Interviewer: What is the target, and where does the binder sit?

Designer: It is an SseB protein N-terminal domain-containing protein from an Alphaproteobacteria bacterium. The binder, a nanobody, lies against a strand edge and a neighbouring helix. Every structure and binding verdict here is computed, not measured.

Interviewer: The target sequence is: MPDASQHRRVQAKLKELIERASTAAEINFETGNRVAPQGFAIREDGSRFVFEPIPAASNAGTASMIRAAFAQEKVVCYVLIVAASSKGKQFVLFTAEDEFGLMVGQREIIMQPTRHLGPLEIINSDFAEGLFVGLLPYQESSPAKRASPLPSSPPADKAATR

The starting nanobody, our first template, is: QVQLVETGGGLVQAGGSLRLSCVASGGNRRILEEGWFRQAPGKERDFVAGINVDDGSTYYQDSVKGRFTISRDNAKNTVYLQMNSLKPEDTAVYYCKATAVNRYVPGIRILVWGRGTLVTVSS

Here is the predicted structure of the unmutated complex.
Amino acid sequence: MPDASQHRRVQAKLKELIERASTAAEINFETGNRVAPQGFAIREDGSRFVFEPIPAASNAGTASMIRAAFAQEKVVCYVLIVAASSKGKQFVLFTAEDEFGLMVGQREIIMQPTRHLGPLEIINSDFAEGLFVGLLPYQESSPAKRASPLPSSPPADKAATR
Amino acid sequence: QVQLVETGGGLVQAGGSLRLSCVASGGNRRILEEGWFRQAPGKERDFVAGINVDDGSTYYQDSVKGRFTISRDNAKNTVYLQMNSLKPEDTAVYYCKATAVNRYVPGIRILVWGRGTLVTVSS
Repeated sequence: MPDASQHRRVQAKLKELIERASTAAEINFETGNRVAPQGFAIREDGSRFVFEPIPAASNAGTASMIRAAFAQEKVVCYVLIVAASSKGKQFVLFTAEDEFGLMVGQREIIMQPTRHLGPLEIINSDFAEGLFVGLLPYQESSPAKRASPLPSSPPADKAATR
Repeated sequence: QVQLVETGGGLVQAGGSLRLSCVASGGNRRILEEGWFRQAPGKERDFVAGINVDDGSTYYQDSVKGRFTISRDNAKNTVYLQMNSLKPEDTAVYYCKATAVNRYVPGIRILVWGRGTLVTVSS
């Protein structure tokens, strides 16, 4: 485990990334654009890119292909935005990860009285089903050793992008 | 990394024409789709036209149909936007966008934007 100071820096970094992803998700949600699945990634040289996962025949296959692509792109940090459901409710989940830590955020999709996203909440990843984590290239100090569970919904149509 | 560079912007009279070009570079990436977006001052970035690289399918915002034509030269990795019958409301910074994959491991689509080129249509 990193020391307390490094742990705080990792938590602040990952939280900032989730907050950026949450803002992007809200803009897309309000304008009727596709919210998920997509994400932001940071390479070891500090360059950034927006990405969309390409689904495979299974969720395990999808995670494996993302992991391989992240290795080729030398990704060291990411946030992935997915749709999920739990106990009859619908959520946008944000999973952010680097070599030192993992953070999960969520926003409920609320349809009544108007369609909107609820507030961003940081949650304990142990209780969330359908998480897509462990996507970073293998390193001994990496939290990526934890297996990613399945995403619960199919990708949105990508016929046009904003 | 894929990089996109737009050229061809400038000042033109209403009713005139311009041709925008967007050259893509990046050796280990395959481009799947390309398009043009525009952003007028104080406005959000709007879709203009798109092309699927593999099958050549094209898509247009309704306000530009019949006036604008998107095309691609695959050998040059260049997408074009031919803009005819230009109107003052077409004034904007025009951005090229591409969706690309790594040639060897296509597990994600990478979204790339150019820096933009200014088009000003005077009345």

How do they meet?

Designer: In the binder's CDR3 loop, G107, R109 and L111 form backbone hydrogen bonds with target I54, E52 and V50, numbering each chain sequentially. Binder I108 nestles between strand and helix, and V105 rests on the helix.

Interviewer: Does I110→F sacrifice binding strength?

Designer: No, predicted strength is preserved. Either side chain lies against target F49 and E73, so the ring finds no new partner. The template keeps isoleucine.

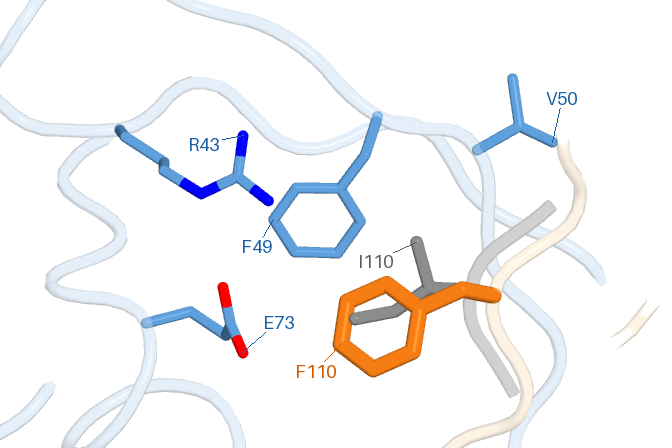
I110→F, with the old side chain gray, the new orange, and target R43, F49, V50 and E73 blue. Each close-up shows one of several predicted models, with close polar atoms joined by dashes; the text follows the consensus of the predictions, so the two can differ.

Interviewer: Could R109→F with L111→Y weaken the interaction?

Designer: Yes, it is predicted to weaken greatly. Both original residues pair with the target strand, but the variant cannot be placed reliably, so contacts cannot explain the loss.

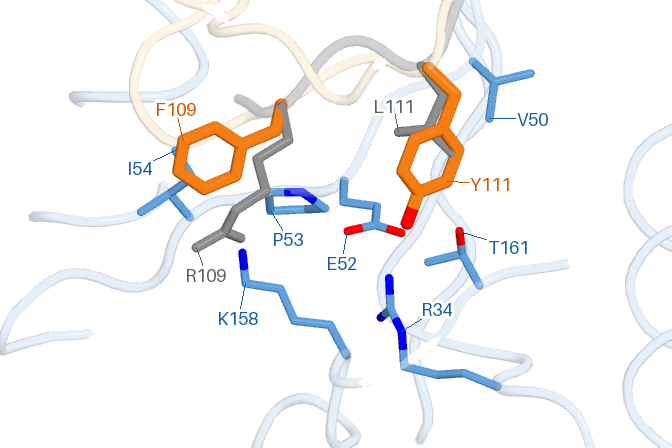
R109→F and L111→Y laid onto the earlier pose, near target V50, E52 and I54.

Interviewer: Is binding better after R29→N and R109→K, or not?

Designer: Better, the prediction says, and this becomes the template. In CDR1, R29 has a salt bridge to target E73 but sits near the positive target R43; N29 makes no lasting contact. K109 keeps arginine's contacts. Relief of repulsion may help, though neither mutation is isolated.

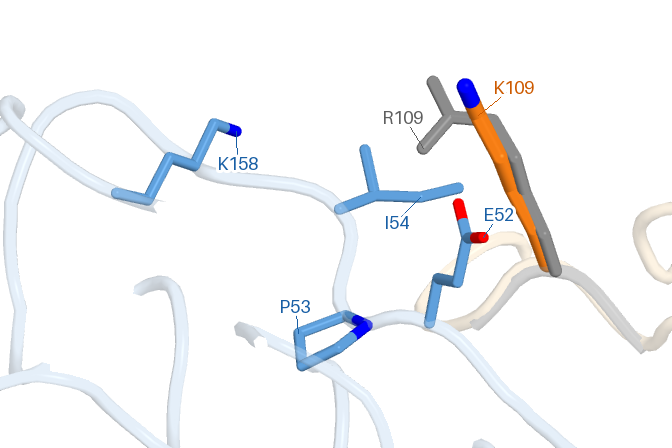
R109→K beside target E52, P53 and I54.

Interviewer: Does N29→Y cost binding strength?

Designer: No, predicted strength improves, and Y29 is kept. Unlike asparagine, tyrosine reaches target E73, leaning against it and hydrogen bonding to it. It plausibly suits this spot by engaging the acid without bringing positive charge near target R43.

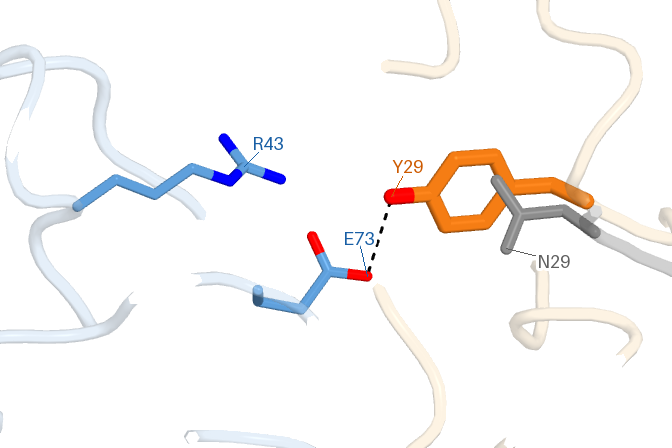
N29→Y beside target R43 and E73.

Interviewer: Could N102→E, G107→M and L111→F weaken the interaction?

Designer: Yes, weaker binding is expected, so the template stands. M107 meets target helix residues M65, A68 and A69 but loses glycine's backbone bond to I54, while binder V105 and I108 lose helix contacts. E102 only grazes the target, and F111 adds target F51. Bulk at 107 may displace the loop.

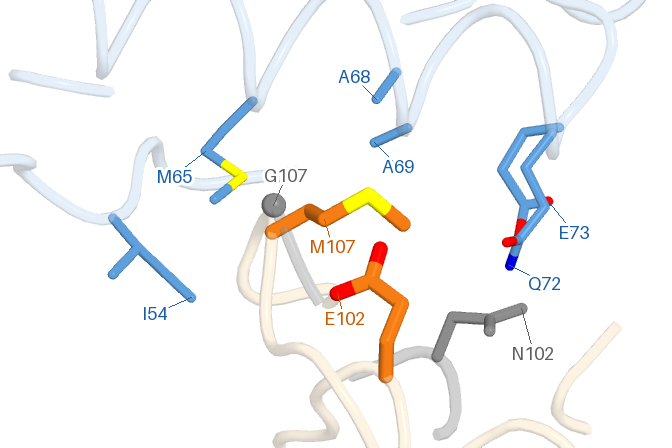
G107→M and N102→E near target I54, M65, A69 and Q72.

Interviewer: Is binding better after G107→A and K109→R?

Designer: Not better; it is predicted to be about unchanged, and neither is kept. Alanine preserves the backbone bond to target I54 and touches M65, while arginine matches lysine's contacts. A methyl group apparently fits at 107.

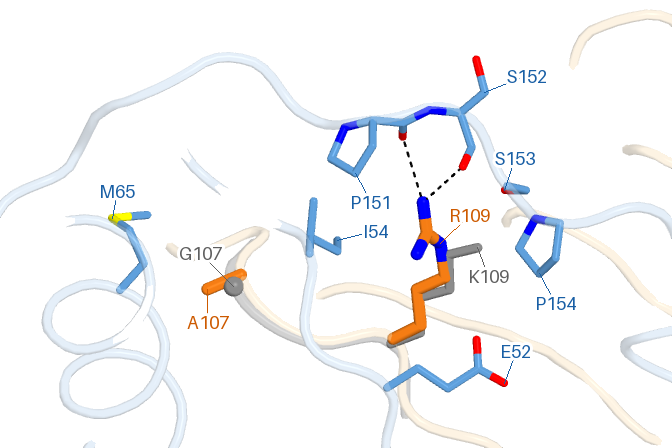
G107→A and K109→R near target E52, I54 and M65, with the old binder laid onto the new pose.

Interviewer: Do R30→K, A100→V and L111→F sacrifice strength?

Designer: No, computed strength improves, and all three enter the template. Binder positions 30 and 100 make no stable contact before or after. F111 keeps leucine's hold on target V50 and E52 and adds F51, while binder V105 gains target A69. The ring may cover the strand better, but this step cannot assign credit.

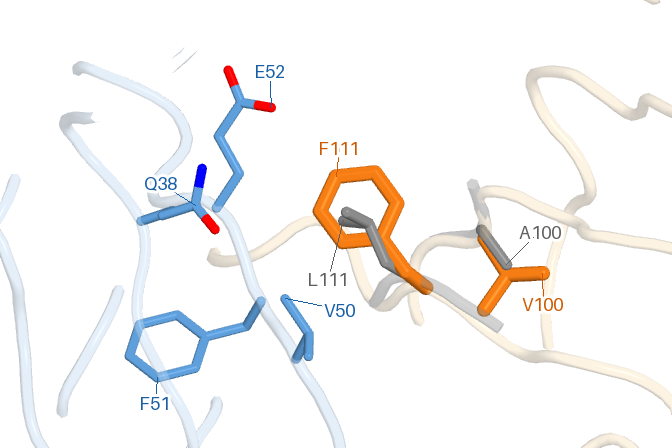
L111→F and A100→V with target V50, F51 and E52.

Interviewer: Could N102→H with I110→F weaken the interaction?

Designer: Yes, the prediction is weaker, so both are dropped. Where asparagine skims the target helix, H102 contacts A69, Q72 and E73, hydrogen bonding to the last. F110 adds target F51. These gains do not explain the loss.

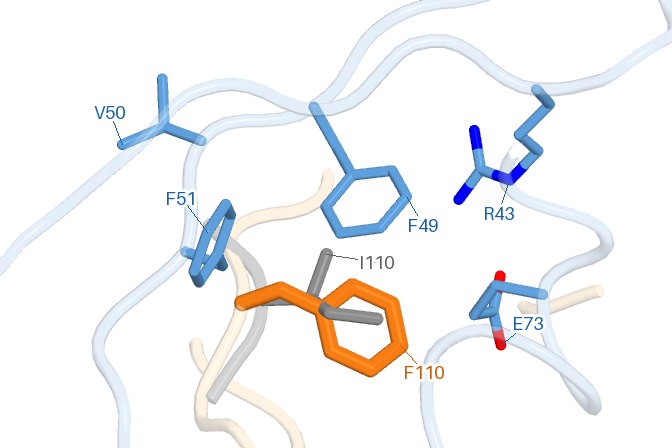
I110→F near target F49, F51 and E73.

Interviewer: Is binding better after N102→D, P106→G and G107→L, or not?

Designer: It is predicted to be far worse. D102 gains a hydrogen bond to target Q72, and position 106 stays peripheral. L107 trades the bond to target I54 for helix contacts, and binder V105 comes off the helix. Crowding at 107 is again plausible, and losing proline may loosen the loop.

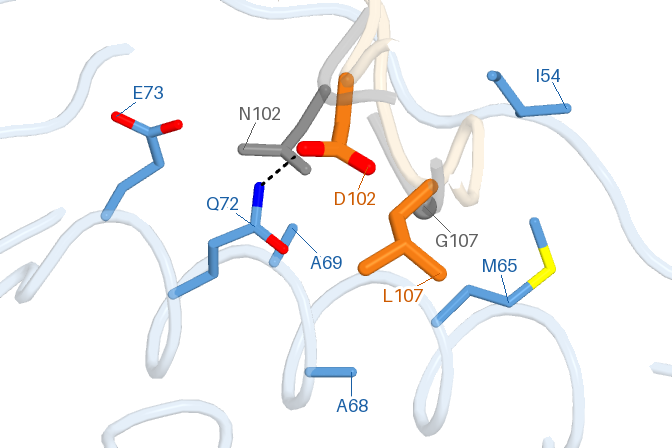
G107→L and N102→D near target I54, M65, A69 and Q72.

Interviewer: Does I108→V sacrifice binding strength?

Designer: Yes, predicted strength is lost. Isoleucine fills a hydrophobic pocket of target F49, F51, I66, A69 and F70. Valine, one carbon smaller, misses F49 and F70, probably leaving the pocket underfilled. I108 stays.

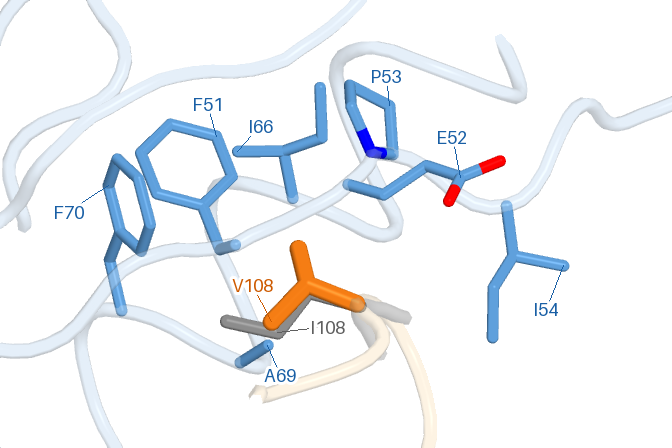
I108→V among target F51, I66, A69 and F70.

Interviewer: Could Y29→D with N102→Y weaken the interaction?

Designer: Yes, severely, by the prediction, and no dependable bound arrangement emerges. Aspartate might be repelled by target E73, the partner of binder Y29, and a ring at 102 might crowd the helix, but both are conjecture.

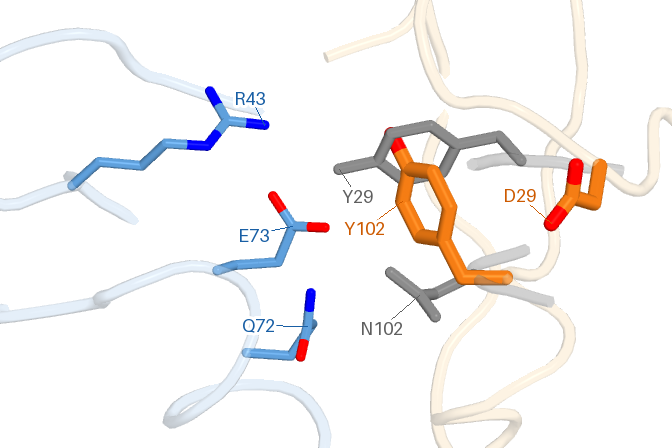
Y29→D and N102→Y with target R43, Q72 and E73.

Interviewer: Is binding better after Y104→K and V105→A?

Designer: Better in the model, yes, and both carry forward. K104 lies against target Q72, whereas tyrosine has no regular partner. A105 keeps valine's contacts with target A68, A69 and Q72, and binder N102 gains a hydrogen bond to target E73. Together they may seat the loop more snugly.

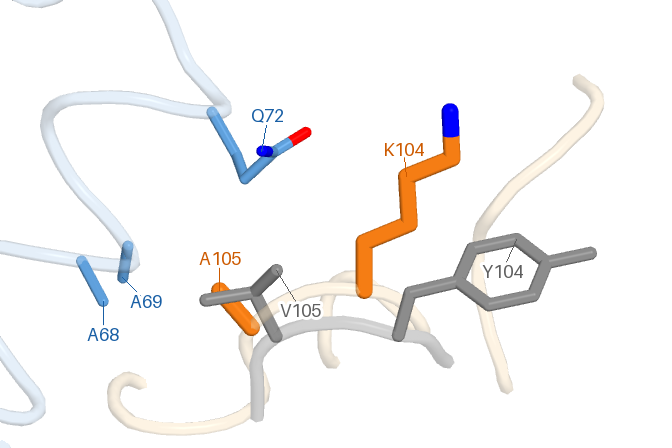
Y104→K and V105→A beside target A68, A69 and Q72.

Interviewer: Does K104→L give up strength?

Designer: No, predicted strength holds. Both residues rest against target Q72, suggesting that lysine's charge is dispensable. The template keeps K104.

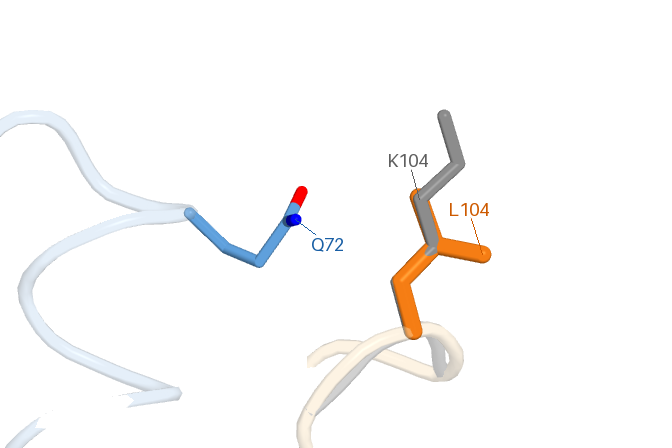
K104→L beside target Q72.

Interviewer: Could F111→W weaken the interaction?

Designer: Unlikely; it is expected to stay similar. Tryptophan gains a hydrogen bond to target E52 but leaves F51, and binder Q1 loses bonds to target D45 and S47. These changes may cancel. F111 stays.

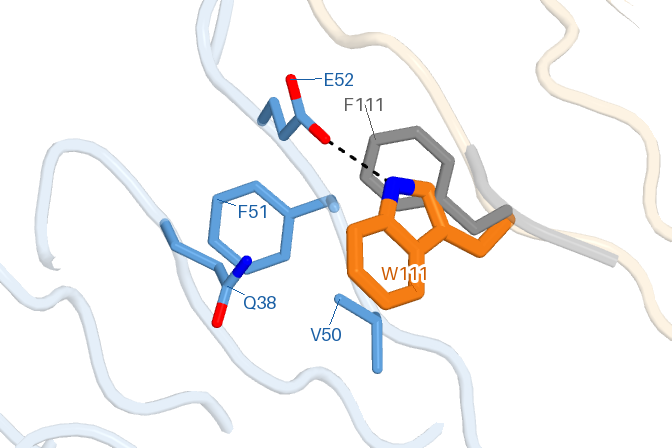
F111→W near target V50, F51 and E52.

Interviewer: Is binding better after N102→L and I108→Y, or not?

Designer: The prediction is far worse, with no trustworthy placement. Leucine's side chain cannot hydrogen bond to target E73, and tyrosine may be too large and polar for the pocket around binder 108. Either could be responsible.

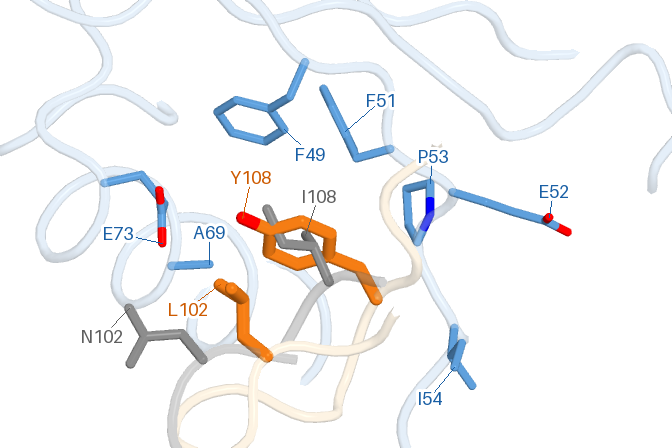
I108→Y and N102→L with target F49, F51, A69 and E73.

Interviewer: Do K104→T, A105→M and G107→M sacrifice strength?

Designer: Yes, predicted strength falls sharply. Binder 104 and 105 lose the helix, and M107 again exchanges the bond to target I54 for helix contacts. Binder N102 switches from target E73 to Q72, and binder I108 loses target F70. The added bulk seems to unseat the loop.

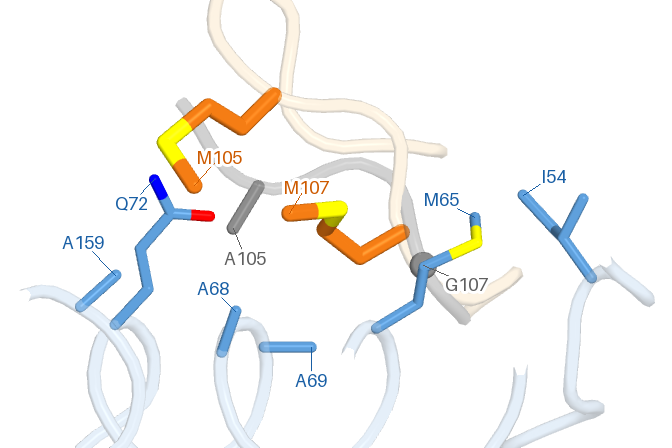
G107→M and A105→M near target I54, M65, A68 and A69.

Interviewer: Could V101→D, N102→T and P106→A weaken the interaction?

Designer: Yes, a large weakening is expected. Binder 101 and 106 only brush the target either way. T102 touches target E73 but hydrogen bonds to Q72 instead, and binder K104 and A105 lose helix contacts. The original residues may support the loop's shape.

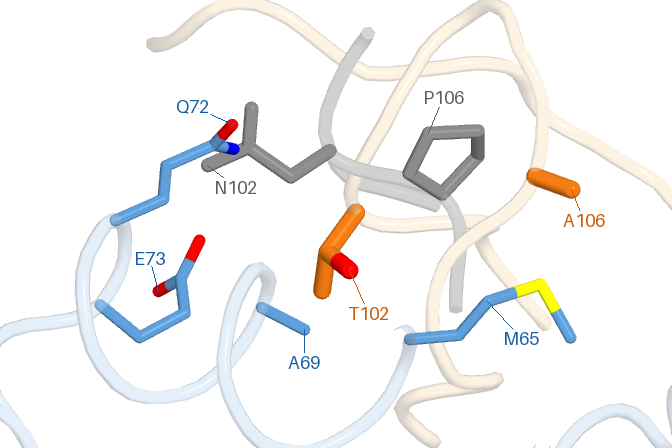
N102→T and P106→A near target M65, Q72 and E73.

Interviewer: Is binding better after Y29→H, E34→L and N52→G?

Designer: Not better; the prediction is much the same, so the template stands. Histidine, another polar ring, reproduces tyrosine's contact and hydrogen bond with target E73. Binder 34 and 52 have no consistent target partner in either version.

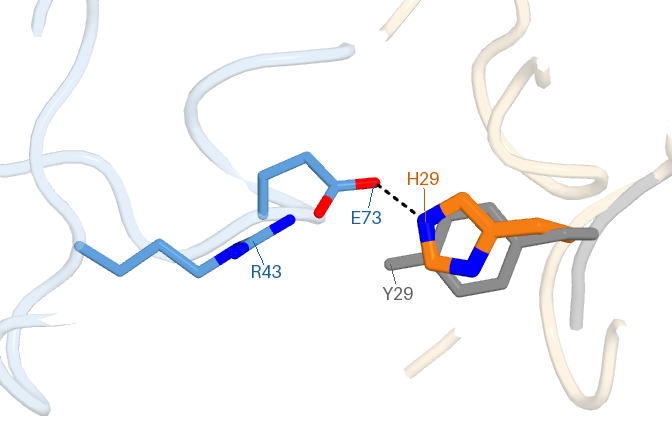
Y29→H beside target R43 and E73.

Interviewer: Which design is best overall?

Designer: The template carrying R29→Y, R30→K, A100→V, Y104→K, V105→A, R109→K and L111→F. It is predicted to bind far better than the start, with a confidently modelled interface.

Its sequence is: QVQLVETGGGLVQAGGSLRLSCVASGGNYKILEEGWFRQAPGKERDFVAGINVDDGSTYYQDSVKGRFTISRDNAKNTVYLQMNSLKPEDTAVYYCKATVVNRKAPGIKIFVWGRGTLVTVSS

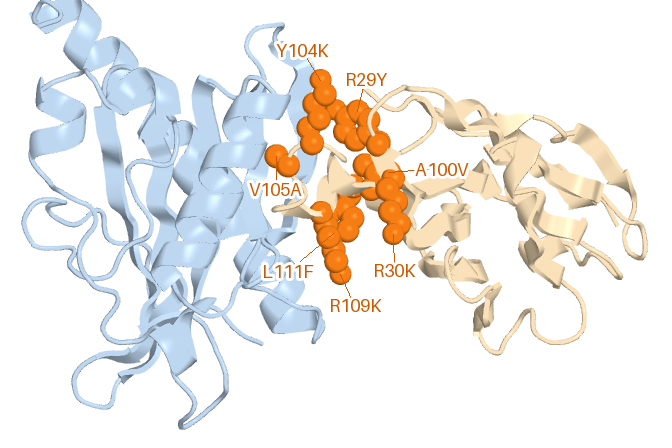
The final complex, with the target pale blue, the binder pale orange and side chains that differ from the start as orange spheres.

Interviewer: What does this target want from a binder?

Designer: The predictions favor backbone pairing of binder 107, 109 and 111 with target I54, E52 and V50, and isoleucine at binder 108 filling the hydrophobic pocket. Along that loop, they favor glycine or alanine at 107, lysine or arginine at 109, isoleucine or phenylalanine at 110, and phenylalanine or tryptophan at 111.

Against the target helix, they favor a small residue at binder 105 together with lysine or leucine at 104. Target E73 is best met by a hydrogen-bonding ring at binder 29 and asparagine at 102.

They argue against shrinking binder 108. Bulk at 107 and replacement of N102 also accompany predicted losses every time, though always alongside other mutations. Extra contacts are a poor guide on their own, especially when they come at the expense of the backbone pairing.